Substitutions at the interface of a minibinder with a DUF3562 protein

The starting design was a 79-residue minibinder that laid its first and third helices against a DUF3562 domain-containing protein from Phytohabitans. All structures were generated by a model, and the effects on binding were predicted from those interfaces rather than measured.

Target sequence, possibly one domain of the protein: MTSEQDRPLIDEELREQFAVDHLKQALTSDFDDHPATEVEQAVEDAREQYADAPVRDFVPNLVERDARDRLKESG

Starting design: KKKKKLKKKIQKLLILSAIEKVKKMIKGMSSSSARKYERQLERIAERVEGTDDDDDDDDIIELMEELLKIAQKIEKEAR

Modelled complex:
């Protein structure tokens, strides 16, 4: 049973996941010479760097920059 | 070009929202620590507002990283 105090945290996690999913689609298009699975992995690897961030509003922006850097190195 | 400007405007809103959340983290701290961090947060907010929306987002990303470091320090001190 989910309490009302937990709903705001769940909403933020869903918003972050939506932003990450959108990021994966955008990077797959931008790095179309990479398998989608490699793009997805680069995004998830970058997410681990920010797993413990105390504020998360802009984590997808930092994840994007890091994931792009990883993909440029592997290409 | 208009999409990059909109993206940067959104990034600025996100970092400003995060600054307000970090201000709430200060409530558990001593008065002197709270004032120190409040000044640092206000300076970051001023730098965010001073960025040019027509420039690339390198400056806003740097400010996001600075805010994250401050938030991590506050989390360690606010126990």

On binder helix 1, L14, I15, A18 and V22 covered a patch formed by target V55, D57 and F58, and S17 hydrogen-bonded to that aspartate. Salt bridges joined binder K7 to target E64 and binder K21 to target E12 and D57. On helix 3, I61, M64 and L67 lay around target F58, N61 and L62, while E65 paired with target R65. Further along, binder L68 met target Y50 and A53, and binder A71, Q72 and E75 surrounded target P54.

The first design, A18→M/M25→V/L68→M/A71→W, was predicted to bind far worse than the start. Binder A18 and A71 had sat directly against the target, so larger side chains may have lacked room. The model could not place this binder reliably, and no single substitution could be blamed.

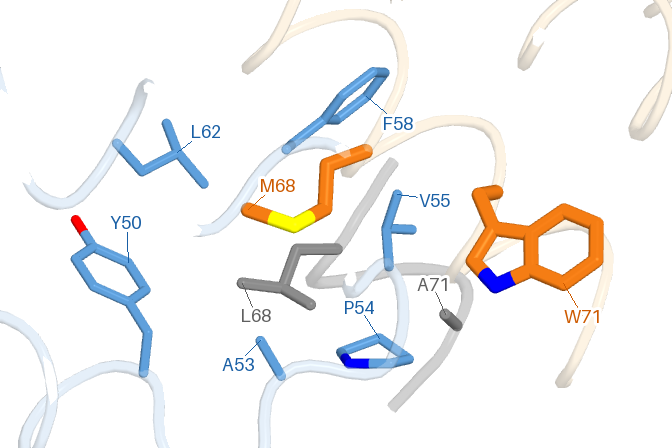
L68→M/A71→W near target Y50, A53 and P54, with old side chains in gray, new ones in orange and target residues in blue. The close-ups each come from a single predicted structure, whose polar contacts are dashed; the text goes by what most predictions agree on, which may be fewer bonds.

Q11→R/K21→N/E65→Y/L67→F was predicted to diminish binding greatly, leaving the starting design as the current lead. It removed the charges that had paired binder K21 with target E12 and D57, and binder E65 with target R65. Their loss may explain why no dependable complex emerged.

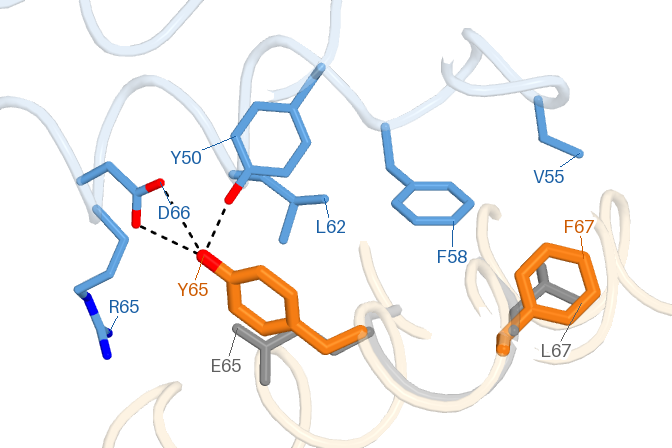
E65→Y/L67→F beside target F58, L62 and R65.

With L14→F/A18→P, the design was less likely to bind, by the model. Binder F14 reached target F58 as well as D57, but P18 and V22 lost target V55, I15 lost target F58, and I61 lost target L62. Proline cannot donate a helical backbone hydrogen bond and may have distorted helix 1.

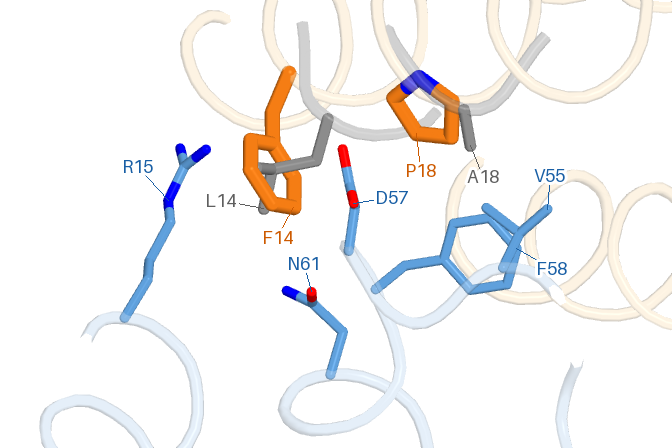
L14→F/A18→P with target V55, D57 and F58.

L14→R/E75→V was predicted to bind worse. Binder R14 hydrogen-bonded to target N61 and the backbone of D57, and V75 stayed against target P54. However, binder K7, S17 and A18 parted from target E64, D57 and V55, respectively, which perhaps cost more than the new bonds supplied.

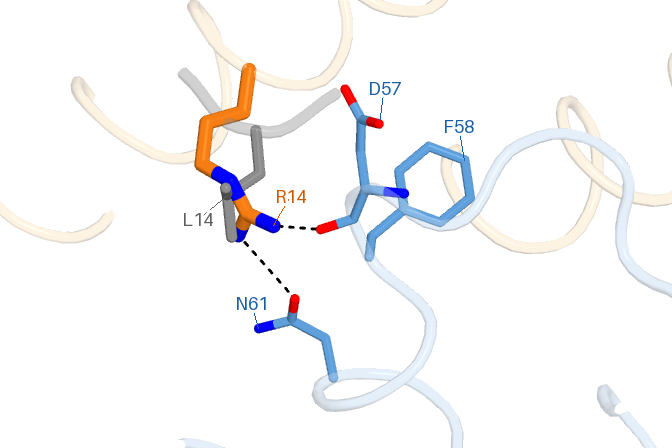
L14→R among target D57, F58 and N61.

A large drop in binding was predicted for M64→P/E75→D, whose position on the target was left uncertain. Binder M64 had spanned target F58, N61 and L62. Proline offers much less reach and tends to break helices, making it the likelier cause, though the shorter residue at 75 may have contributed.

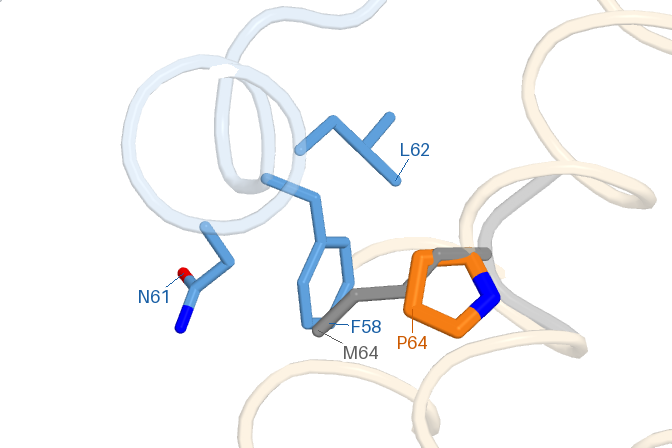
M64→P opposite target F58, N61 and L62.

By the model, K7→Y/L14→K/M25→V/Q72→M was much less likely to bind. Binder Y7 exchanged the salt bridge to target E64 for a hydrogen bond to N61, K14 only grazed target D57, and V25 made no lasting contact. The side chain at 72 shifted from target P54 to A53. Binder I15, S17 and A18 also lost contacts, suggesting that helix 1 had loosened.

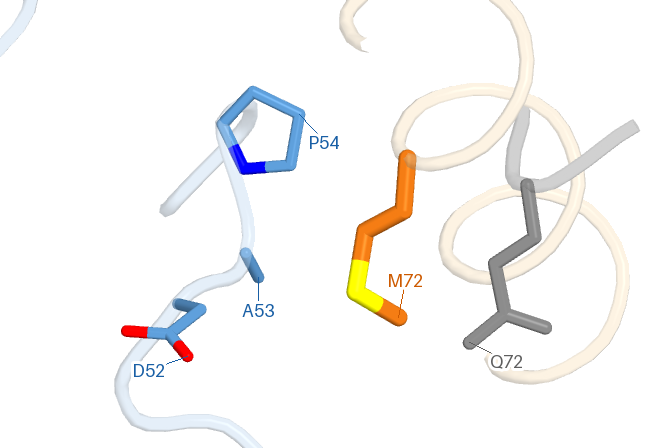
Q72→M beside target D52, A53 and P54.

The design carrying K7→R/V22→M/M64→L/E75→F was predicted to bind much worse, and its docking was unresolved. Arginine preserved the charge at 7, but branched leucine may have fitted target F58, N61 and L62 less readily than flexible methionine. Added bulk against target V55 and P54 was another possible cause.

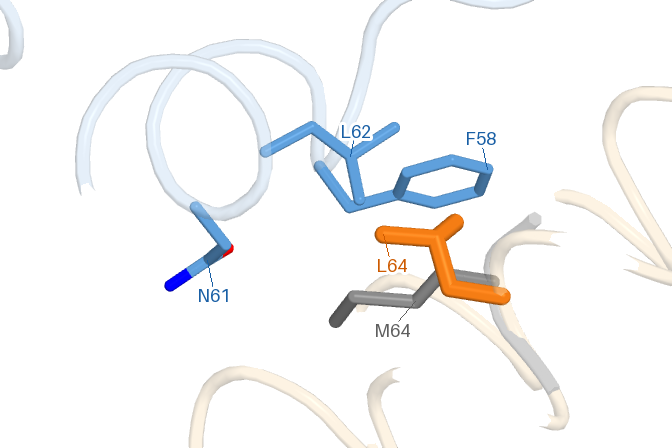
M64→L, laid onto the earlier design's pose, with target F58, N61 and L62.

K21→L/M25→F/M64→F/L67→F was predicted to diminish binding sharply. Leucine could not replace the salt bridges from binder K21 to target E12 and D57, and the new rings may have crowded the area around target F58. Without a trustworthy structure, both explanations remained inferences.

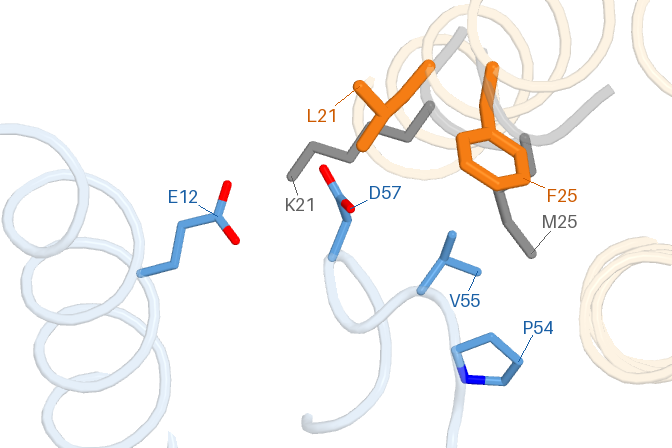
K21→L/M25→F, overlaid on the earlier design's pose, near target E12, P54, V55 and D57.

For K7→L/I61→V, the model predicted worse binding. Binder L7 had no stable contact in place of the salt bridge to target E64. The smaller V61 kept target R65 but no longer reached N61 or L62, while binder I15 lost target F58 and M64 lost target L62.

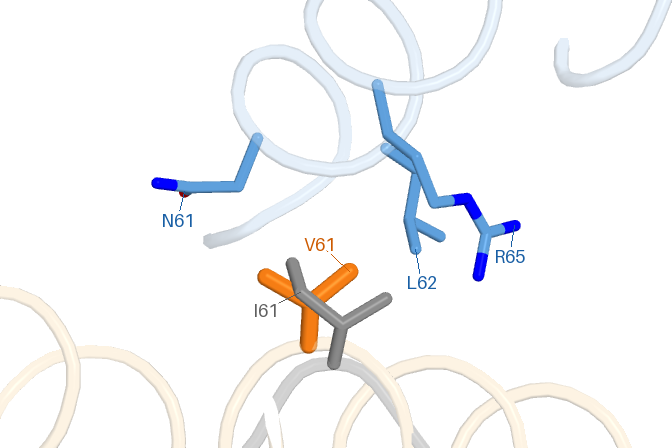
I61→V facing target N61, L62 and R65.

L67→F/A71→L made binding far less likely, by the model, and yielded no well-defined complex. Binder L67 had rested on target F58, and A71 on target P54. Both substitutions enlarged side chains already in contact, so helix 3 may have been unable to lie as close.

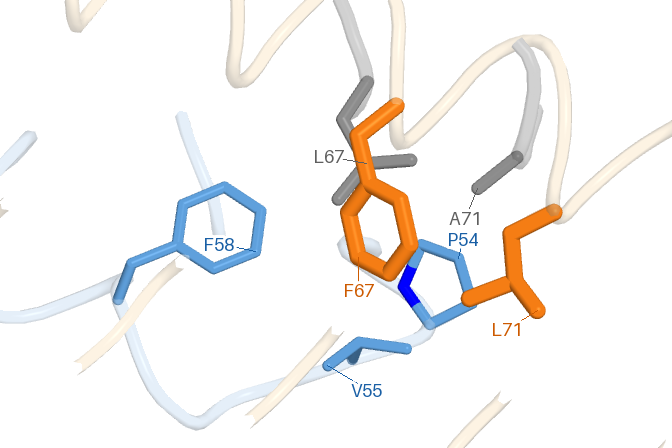
L67→F/A71→L with target P54, V55 and F58.

The pair L14→Y/A71→W was predicted to bind far worse than the current lead. Large aromatic rings replaced the leucine at target D57 and the alanine at target P54. As with the earlier enlargements of binder A71, the binder could not be placed with confidence, which suggested limited space there.

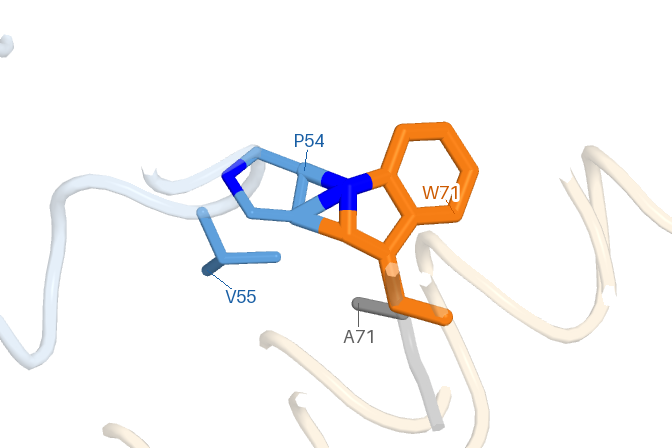
A71→W next to target P54 and V55.

Q11→M/S17→K was predicted to boost binding, and this design became the current lead. Binder Q11 had only brushed target N61, whereas M11 packed against it. K17 replaced the serine's hydrogen bond to target D57 with a salt bridge. Closer packing, charge pairing or both may have helped, and both substitutions were carried forward.

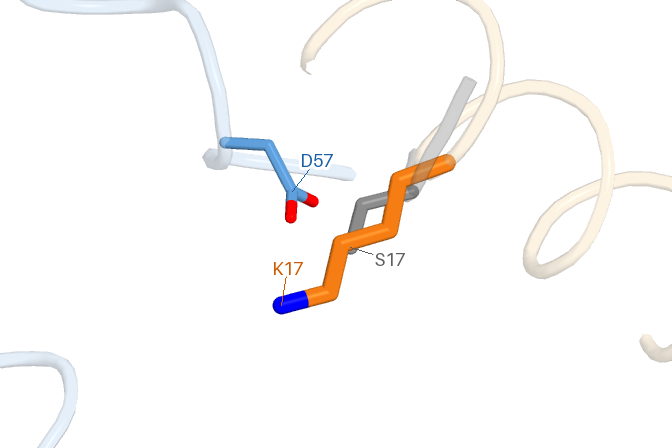
S17→K beside target D57.

Made on that lead, M11→Y/K21→N/A71→K/E75→V was predicted to diminish binding severely, with no reliable arrangement of the chains. It replaced the methionine against target N61, removed the salt bridges of binder K21 and put a long, charged side chain beside target P54. Any of these could have contributed.

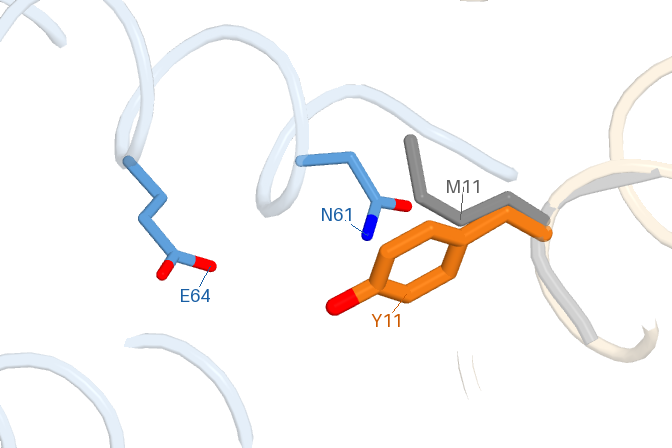
M11→Y, superimposed on the earlier design's pose, with target N61 and E64.

The model rated A18→G/M64→F much less likely to bind and gave it no convincing placement. Glycine removed the methyl group that had nestled among target V55, D57 and F58, and it generally destabilizes helices. Phenylalanine brought a rigid ring to a site where methionine could bend.

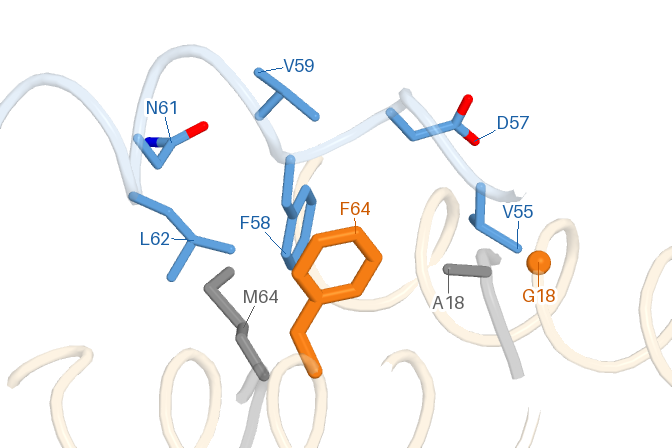
A18→G/M64→F around target V55, D57, F58 and L62.

E62→D/M64→F was predicted to bind far worse. Binder D62 gained a salt bridge to target R65, while F64 kept target F58 and L62 but traded N61 for V55. Binder M11 and L14 settled onto target F58, as K7, M11 and K17 lost target E64, N61 and D57, respectively. The ring may have shifted the binder at the expense of its helix 1 interactions.

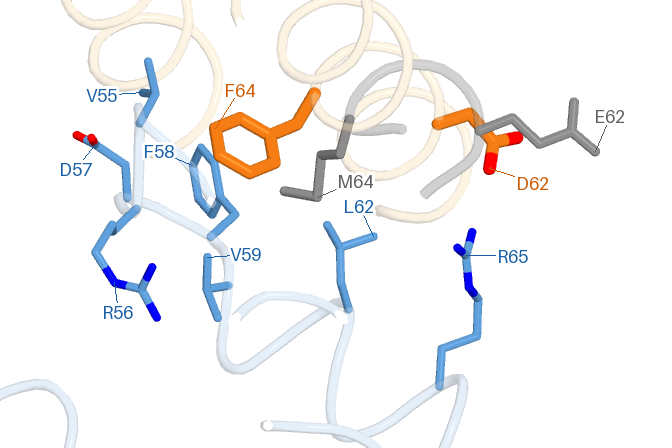
E62→D/M64→F with target V55, F58, L62 and R65.

Binding was predicted to diminish greatly with K7→R/L14→F/I61→S/L68→Q. Binder R7 kept the salt bridge to target E64, and F14 made only glancing contact, as L14 did in the current lead. S61 retained only target R65. Q68 hydrogen-bonded to the backbone of target V55 but gave up Y50 and L62. Reduced nonpolar packing was a plausible cause, alongside contacts lost by binder I15, K17 and A18.

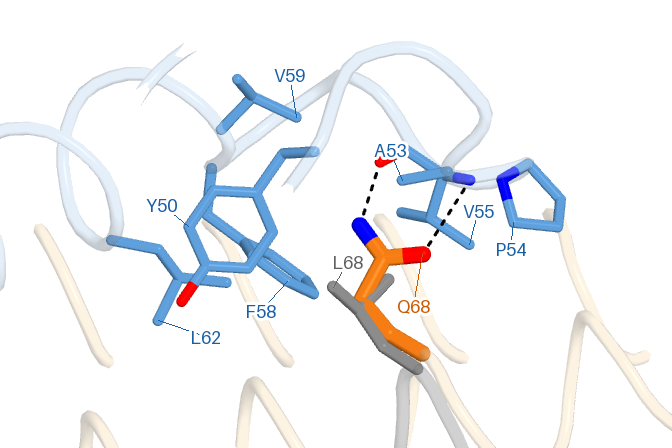
L68→Q amid target Y50, A53, V55, F58 and L62.

With A18→Y/L67→M, binding was far less likely, by the model, and the bound geometry was uncertain. Methionine was a modest change for the leucine against target F58. Tyrosine, however, probably exceeded the space that binder A18 had occupied against target V55, D57 and F58.

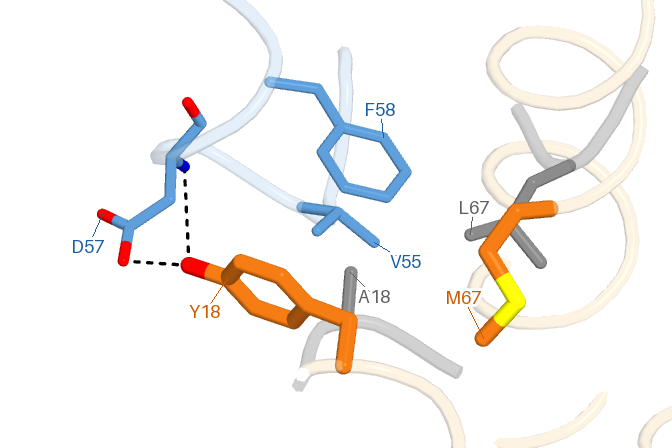
A18→Y/L67→M near target V55, D57 and F58.

L14→T/I61→V/L68→Y/Q72→M was predicted to bind better than the current lead and replaced it. Binder Y68 left target L62 but still packed against Y50, A53 and F58, adding hydrogen bonds to target D52 and the backbone of Q49. Binder M72 moved from target P54 to D52, T14 rested on target D57, and V61 kept only target R65. Elsewhere, binder K21 gained target V55, while I15, K17 and A18 lost target F58, D57 and V55, respectively. Tyrosine's combination of packing and hydrogen bonding may have outweighed these losses, although no design isolated it.

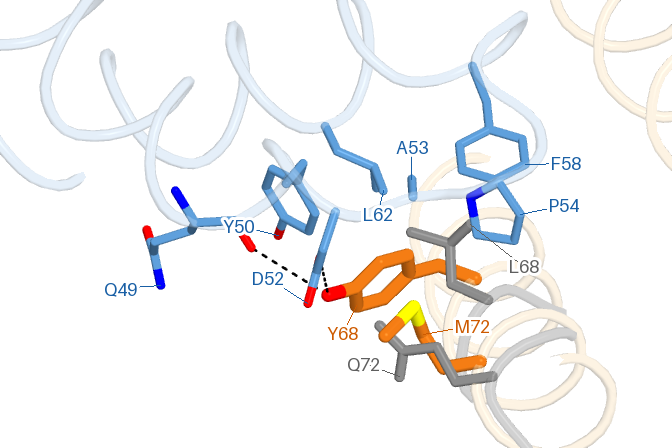
L68→Y/Q72→M with target Q49, Y50, D52, A53 and F58.

The best design overall therefore carried Q11→M/L14→T/S17→K/I61→V/L68→Y/Q72→M and was predicted to bind better than the start, with a confidently modelled interface.

Its sequence: KKKKKLKKKIMKLTILKAIEKVKKMIKGMSSSSARKYERQLERIAERVEGTDDDDDDDDIVELMEELYKIAMKIEKEAR

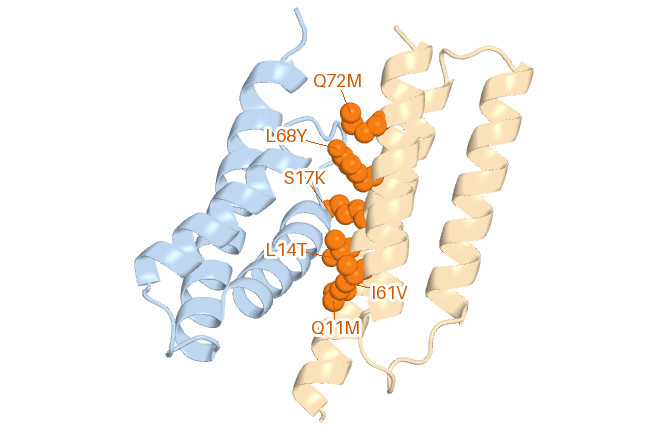
The whole final complex, with the target in pale blue, the binder in pale orange and side chains that differ from the start as orange spheres.

Taken together, the predictions favored a close nonpolar fit around target P54, V55 and F58, bordered by complementary charges. On the binder, this meant small alanines at 18 and 71, flexible methionine at 64, and aliphatic side chains at 22 and 67. Around them, binder K7 paired with target E64, K21 with target E12 and D57, and E65 with target R65. The best design added methionines at 11 and 72 against target N61 and D52, threonine at 14 against target D57, and a tyrosine at 68 that both packed and hydrogen-bonded. The value of binder K17 was less clear, since it ended without its salt bridge and near the like charge of target R15. Binder V61 and M72 had also appeared in designs predicted to bind worse.

The predictions disfavored proline or glycine in the contacting helices, added bulk at binder positions 18 and 71, phenylalanine at 64 or 67, other replacements of M64, and loss of positive charge at 7 or 21. Because substitutions always came in groups, each of these preferences was an inference from recurring patterns.